# Side-chain requirements at an antibody interface with a Roadblock/LAMTOR2 domain

The surface covered by the binder ran from an N-terminal helix, across a strand and its flanking loops, to a second helix bearing both acidic and nonpolar side chains. It belonged to a Roadblock/LAMTOR2 domain-containing protein from Flavobacteriaceae, and the binder was an antibody Fv. All structures and binding effects described here were computed, not measured.

Target sequence: MQLFFKQFGEDLKKNIPGFIAVTITEVRTGIVYYSQSEDPNYDSELSSSFCVEIVRAKMNSIIATNLKYQKIDTIIINLTSQIHLIDVSDNGKYFIYLTLNDNKNFNLGITKLRLNRYKQEIKLVQQKKK

Starting Fv: VH: QVQLQQSRAELARPGASVKMSCKASGYFFANKRMQWVKQRPGQALEWIGYIDLEILYPKNNQKFKDKATLTADKSSSTAYMQLSSLTSDDSAVYYCARKDVATAYWGQGTTLTVSS VL: DIVLTQSPAILSVTPGDSVSLSCRASQSVYRFFHWYQQRSHESPRLLITYREVLASGIPSRFSGNGSGTDFTLNINSVETEDFGMYFCQQSFSLPRTFGGGTKLEIK

Co-folded model of the target and the binder:
Amino acid sequence: MQLFFKQFGEDLKKNIPGFIAVTITEVRTGIVYYSQSEDPNYDSELSSSFCVEIVRAKMNSIIATNLKYQKIDTIIINLTSQIHLIDVSDNGKYFIYLTLNDNKNFNLGITKLRLNRYKQEIKLVQQKKK
Amino acid sequence: QVQLQQSRAELARPGASVKMSCKASGYFFANKRMQWVKQRPGQALEWIGYIDLEILYPKNNQKFKDKATLTADKSSSTAYMQLSSLTSDDSAVYYCARKDVATAYWGQGTTLTVSS
Amino acid sequence: DIVLTQSPAILSVTPGDSVSLSCRASQSVYRFFHWYQQRSHESPRLLITYREVLASGIPSRFSGNGSGTDFTLNINSVETEDFGMYFCQQSFSLPRTFGGGTKLEIK
């Protein structure tokens, strides 16, 4: 468990251009299980807890519009100078919230591949809570 | 396992400065922020500020901006608070605290007594 | 600064009673609202975080609810270890602020 979060945080910090912050948050409660930030003026935990409302609203939207067997993969929010990524775990119980500065070196595909590795391992962290 | 150990009680004269410490041991999953809180006898808690232990950047309550200076040593996982220009109003118990997931960890408190 | 107003200041009860403690914020703090217990001569202890989430190791007789400005801590069937001070706290805005406290006392 400690090794997973250490690898996760260091990998994203070193390898994602413009990295500002990352969190792992439980969809049901809004509890932040992991947080790392490079910006002292940005409260990534506060921001991540608001993202719960976005994730829940889209999940409800999928049900209400009868998009059977669909689930959220990634939500991308482009701010004026920042990119915010919400990457929901395979079981829908957690999301990775990644914040970065908009920059020409950003590659969505590579970033999603990195996040996909850790989305699977988040399920394993759940199993160990017992 | 997980502990916040604070430095021992301090006795100081008016006008002096004191620096107290809070050492974190054990593993923390989330939140790198060490909070500092003041409590005078029989009174409510008062938020002084926090310092992020990873990037070593403090956020102070404006009320304490000229009173408290928050620093940290990342390698020893220790946060420090320096109180300056002490007066009798600074006599209190000072706590450090850190939230991790749905758990809050509090130090045992450092009592500061300011008397002439 | 966001002012948190707790009521009542003192609440006297018999073990086994169920009680509710109130805290009102001067502006919306959404769900960034927390409850702490402090027994005599002890450090504070987190009871409820994010308005309604039970903290680790806290018995289920404690629960929280509320809106963005009006919050309630509920204690079902008060036990003798529950007597002490209760503080609310908001973490939506800096500076973080605490309520003045409610003393839960026997009788």

The prefixes H: and L: mark the binder's heavy and light chains, and unprefixed residues belong to the target. Numbering is sequential along each chain. Each variant was made from, and compared with, the incumbent, the best design up to that point.

## The CDR1 and CDR2 loops

For this binder, A to M at position H:30 with V to I at position L:53 was predicted to hinder binding. H:A30 had rested against Y33 and Y34 on the strand, and L:V53 against T29 and I31. Either larger side chain may have crowded its site, but the variant could not be placed reliably.

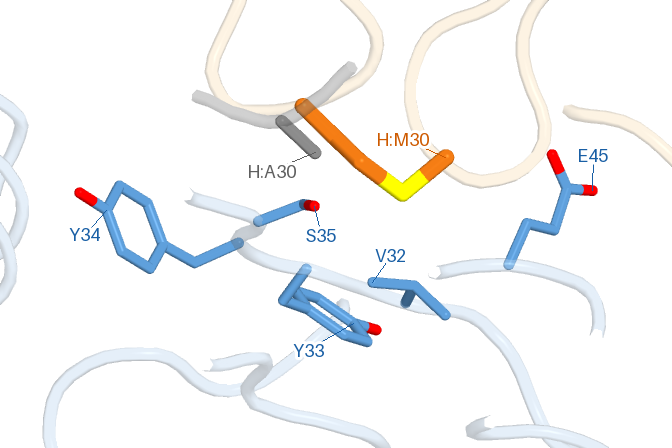
A to M at H:30 near Y33 and Y34, with the old side chain gray, the new one orange and target residues blue. Each close-up shows one of several predicted models, with close polar atoms joined by dashes; a bond that most other predictions lack is treated as absent in the text.

The predicted outcome of Y to P at position H:27, F to I at H:29 and Y to N at H:57 was a large loss of binding. The original rings had touched Q2, the M1 and F5 pair, and P40, respectively. No dependable pose emerged, so lost packing could not be distinguished from distortion of CDR-H1 by proline.

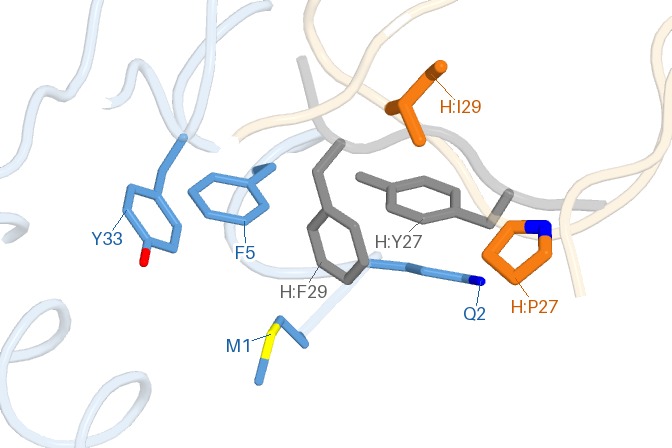
Y to P at H:27 and F to I at H:29, overlaid on the incumbent's pose near M1, Q2 and F5.

The variant with K to R at position H:32, R to L at H:33 and R to Y at L:31 looked like a large step backward in the predictions. H:K32 had only grazed S35, whereas H:R33 had formed a salt bridge with D43 and L:R31 a hydrogen bond to the T29 backbone. Removing those arginines was a plausible cause, although the new geometry was uncertain.

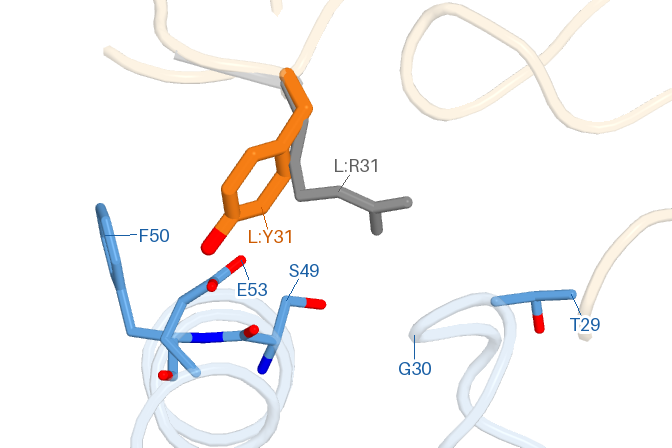
R to Y at L:31, overlaid on the incumbent's pose near T29, G30 and E53.

Combining R to Y at position H:33, I to V at H:55 and F to Q at L:92 was predicted to hinder binding severely. The replacements removed the charge facing D43, shortened the side chain on P40 and put a polar amide where a ring had met F50. Without a trustworthy model of the complex, their contributions remained unclear.

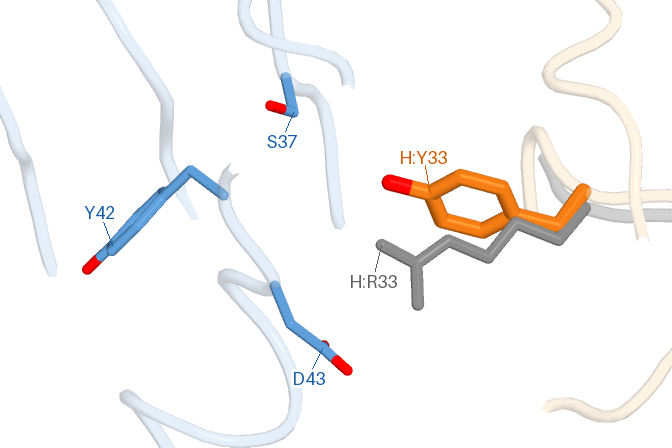
R to Y at H:33, overlaid on the incumbent's pose near Y42 and D43.

## The light chain beside the second helix

The computed outcome of R to N at position L:31 with F to M at L:32 was a loss of binding. L:F32 had covered L46, S49 and F50, while L:R31 reached the T29 backbone. Asparagine may have been too short to keep that hydrogen bond, but the new contacts were unresolved.

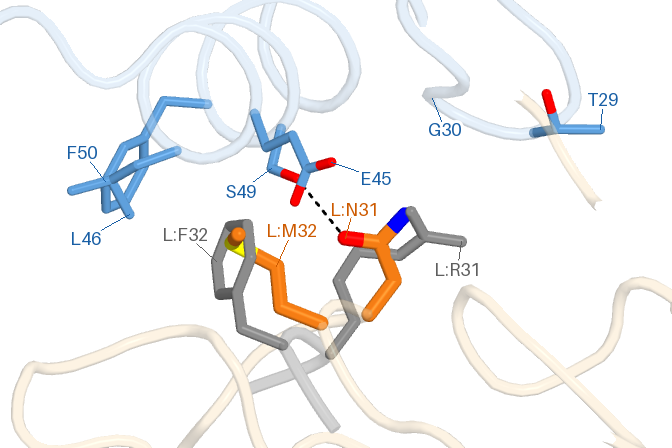
R to N at L:31 and F to M at L:32, near T29, L46, S49 and F50.

The variant carrying Y to Q at position H:27, R to L at L:31 and S to I at L:91 was modelled as a large step backward. H:Y27 had lain against Q2, and L:S91 had only brushed L46. A leucine side chain could not supply the hydrogen bond to T29, though the uncertain pose left this as just one possible cause.

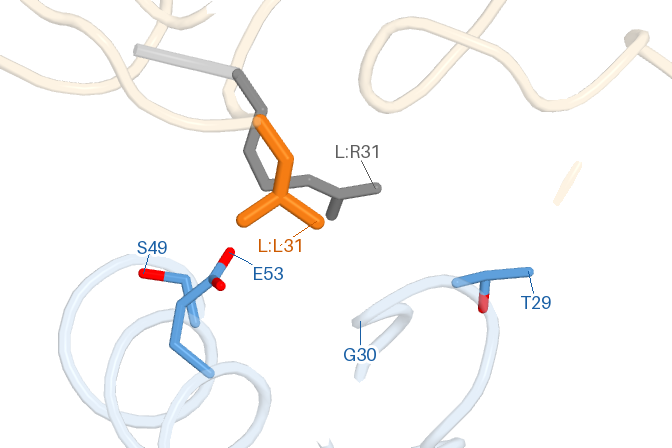
R to L at L:31, near T29, G30 and S49.

## Contacts around P40 and E45

For this binder, Y to K at position H:57 with T to M at framework position L:49 was predicted to be roughly binding-neutral, and the incumbent stayed. Lysine still lay against P40, and L:M49 reached I31, whereas threonine had made no steady contact. Elsewhere, L:Y50 lost I31, and D43 exchanged its salt bridge with H:R33 for one with L:R96. These gains and losses may have cancelled.

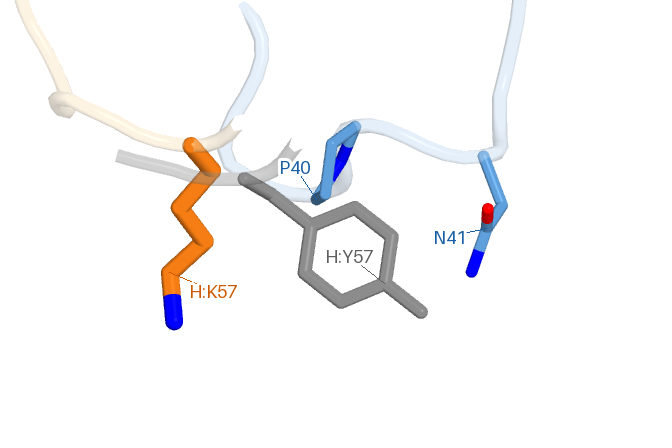
Y to K at H:57, beside P40 and N41.

The predicted outcome of Y to R at position H:27 with N to R at H:31 was a loss of binding. H:Y27 had contacted Q2, and H:N31 had hydrogen-bonded to E45 through both backbone and side chain. Despite its complementary charge, arginine may have been too long for that close arrangement, although no reliable pose confirmed this.

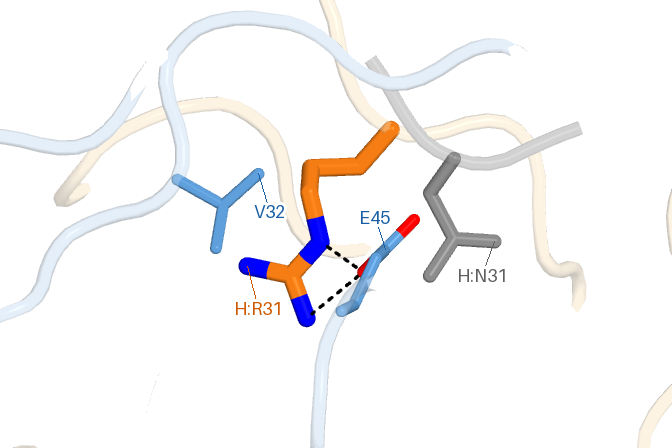
N to R at H:31, beside V32 and E45.

The variant with Y to Q at position H:27, Y to W at H:57 and F to D at L:32 looked like a major setback in the calculations. The replaced rings had met Q2, P40 and the patch around L46 and F50, and the new contacts could not be established. A carboxylate probably suited that largely nonpolar patch poorly, since burying an unpaired charge is costly.

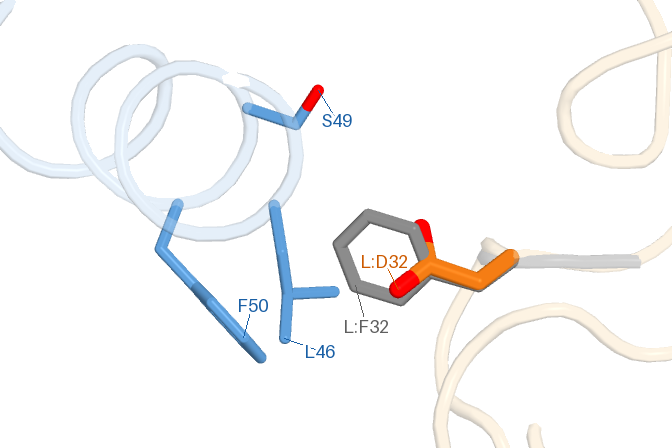
F to D at L:32, overlaid on the incumbent's pose near L46, S49 and F50.

## The heavy chain along the strand and adjoining loop

For this binder, I to F at position H:55 was predicted to help binding greatly, and the variant became the incumbent. Isoleucine in CDR-H2 had touched only P40, whereas phenylalanine spread across S37, E38 and P40. H:F29 also gained contact with Q2 and a backbone-to-backbone hydrogen bond with S35, and H:R33 gained a hydrogen bond to the Y42 backbone. The broader ring appeared to fill the space over the loop and help seat CDR-H1.

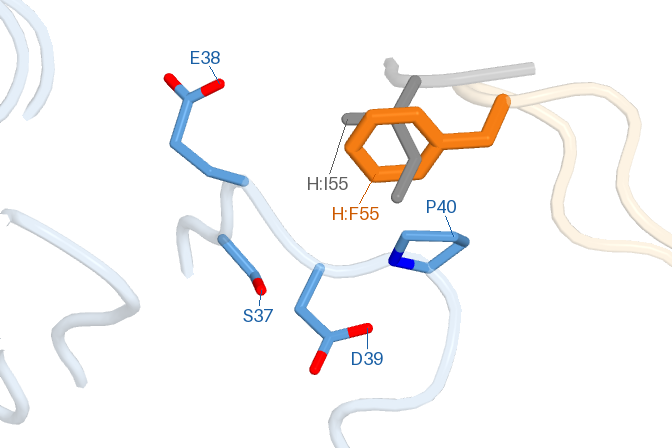
I to F at H:55, beside S37, E38, D39 and P40.

The computed outcome of F to L at position H:29 with E to L at H:54 was a large loss of binding. H:L29 only skimmed Q2, having lost the F5 contact and the S35 hydrogen bond, and H:A30 lost contact with V32. H:E54 had marginally touched S37, while its replacement found no steady partner. Loosening of CDR-H1 from the strand was a likely explanation, though neither replacement was tested alone.

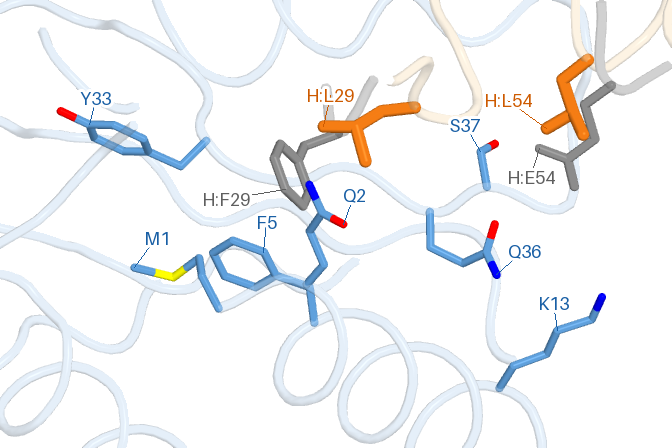
F to L at H:29 and E to L at H:54, with Q2, F5, Y33 and S37.

The variant with F to S at position H:29, K to R at H:99 and S to K at L:93 looked like an improvement in the predictions and became the incumbent. H:S29 gave up Q2 but kept F5 and the S35 bond, and added a hydrogen bond to the Y33 backbone. This suggested that bonding to the strand mattered more here than bulk. H:R99 preserved lysine's salt bridge with E45, and neither residue at L:93 made steady contact. Elsewhere, H:A102 gained I31 and H:F55 lost S37. No single replacement could be credited.

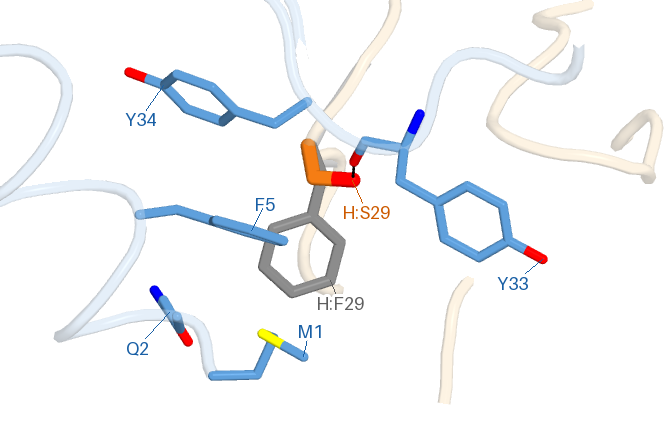
F to S at H:29, near F5, Y33 and Y34.

## The acidic pair D43 and E45

For this binder, R to P at position H:33 with R to W at H:99 was predicted to hinder binding severely. H:R33 had engaged D43 and the Y42 backbone, and H:R99 had paired with E45. The variant's placement was uncertain, but neither new residue could form a salt bridge, which probably left the acidic pair poorly compensated.

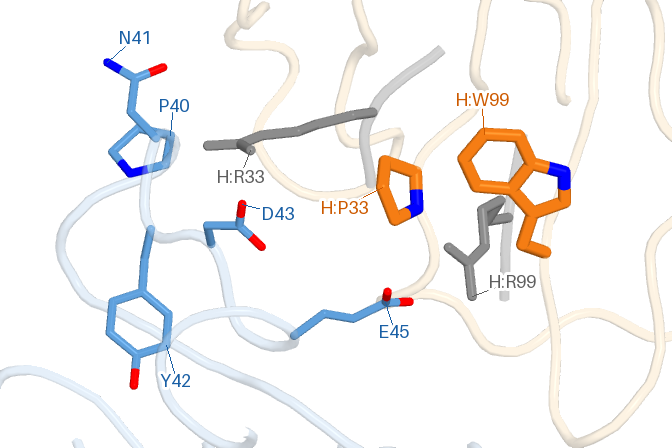
R to P at H:33 and R to W at H:99, near Y42, D43 and E45.

The predicted outcome of F to L at position L:32 with S to R at L:91 was a gain in binding, and both replacements were kept. Leucine retained L46 and S49 but released F50. Where serine had made no steady contact, L:R91 formed a salt bridge with E45. L:Y50 also gained G30, while H:K59 lost its hydrogen bond to N41. The added charge pairing plausibly outweighed these losses, although its effect was not isolated.

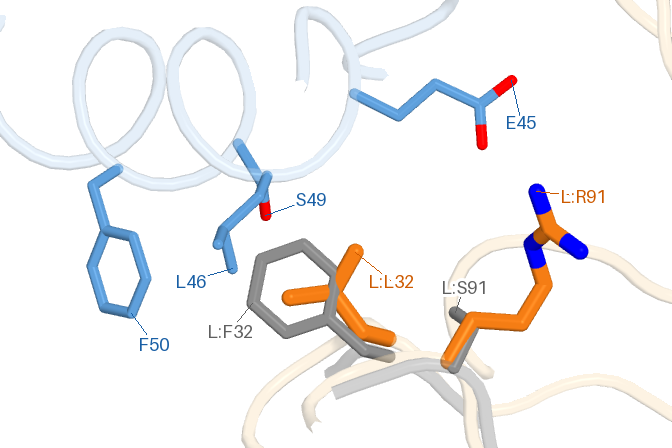
F to L at L:32 and S to R at L:91, beside E45, L46, S49 and F50.

## The interface as a whole

This last variant was the best overall and was predicted to bind far better than the starting Fv. It carried the new residues H:S29, H:F55, H:R99, L:L32, L:R91 and L:K93, and its interface was modelled with confidence.

Final Fv: VH: QVQLQQSRAELARPGASVKMSCKASGYFSANKRMQWVKQRPGQALEWIGYIDLEFLYPKNNQKFKDKATLTADKSSSTAYMQLSSLTSDDSAVYYCARRDVATAYWGQGTTLTVSS VL: DIVLTQSPAILSVTPGDSVSLSCRASQSVYRLFHWYQQRSHESPRLLITYREVLASGIPSRFSGNGSGTDFTLNINSVETEDFGMYFCQQRFKLPRTFGGGTKLEIK

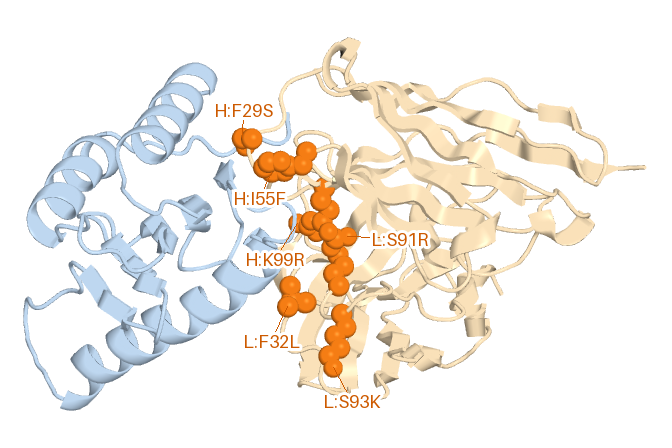
The final complex, with the target pale blue, the binder pale orange and side chains that differ from the start as orange spheres.

The predictions favored an aromatic ring at H:55 over the S37 to P40 stretch, the only preference isolated by a single replacement. They also favored positive charge around the acidic pair, with H:R33 and L:R96 facing D43, and H:R99 and L:R91 facing E45. Compact CDR-H1 residues suited the strand and its surroundings: a hydrogen-bonding serine at H:29, alanine at H:30 and asparagine at H:31. Nonpolar or aromatic side chains at L:30, L:32 and L:92 covered L46 and F50.

The choices to avoid were inferred only from combined replacements. The predictions disfavored removing arginine from H:33, H:99 or L:31, loosening CDR-H1 from the strand, putting proline into that loop, and placing acidic or polar side chains against L46 and F50.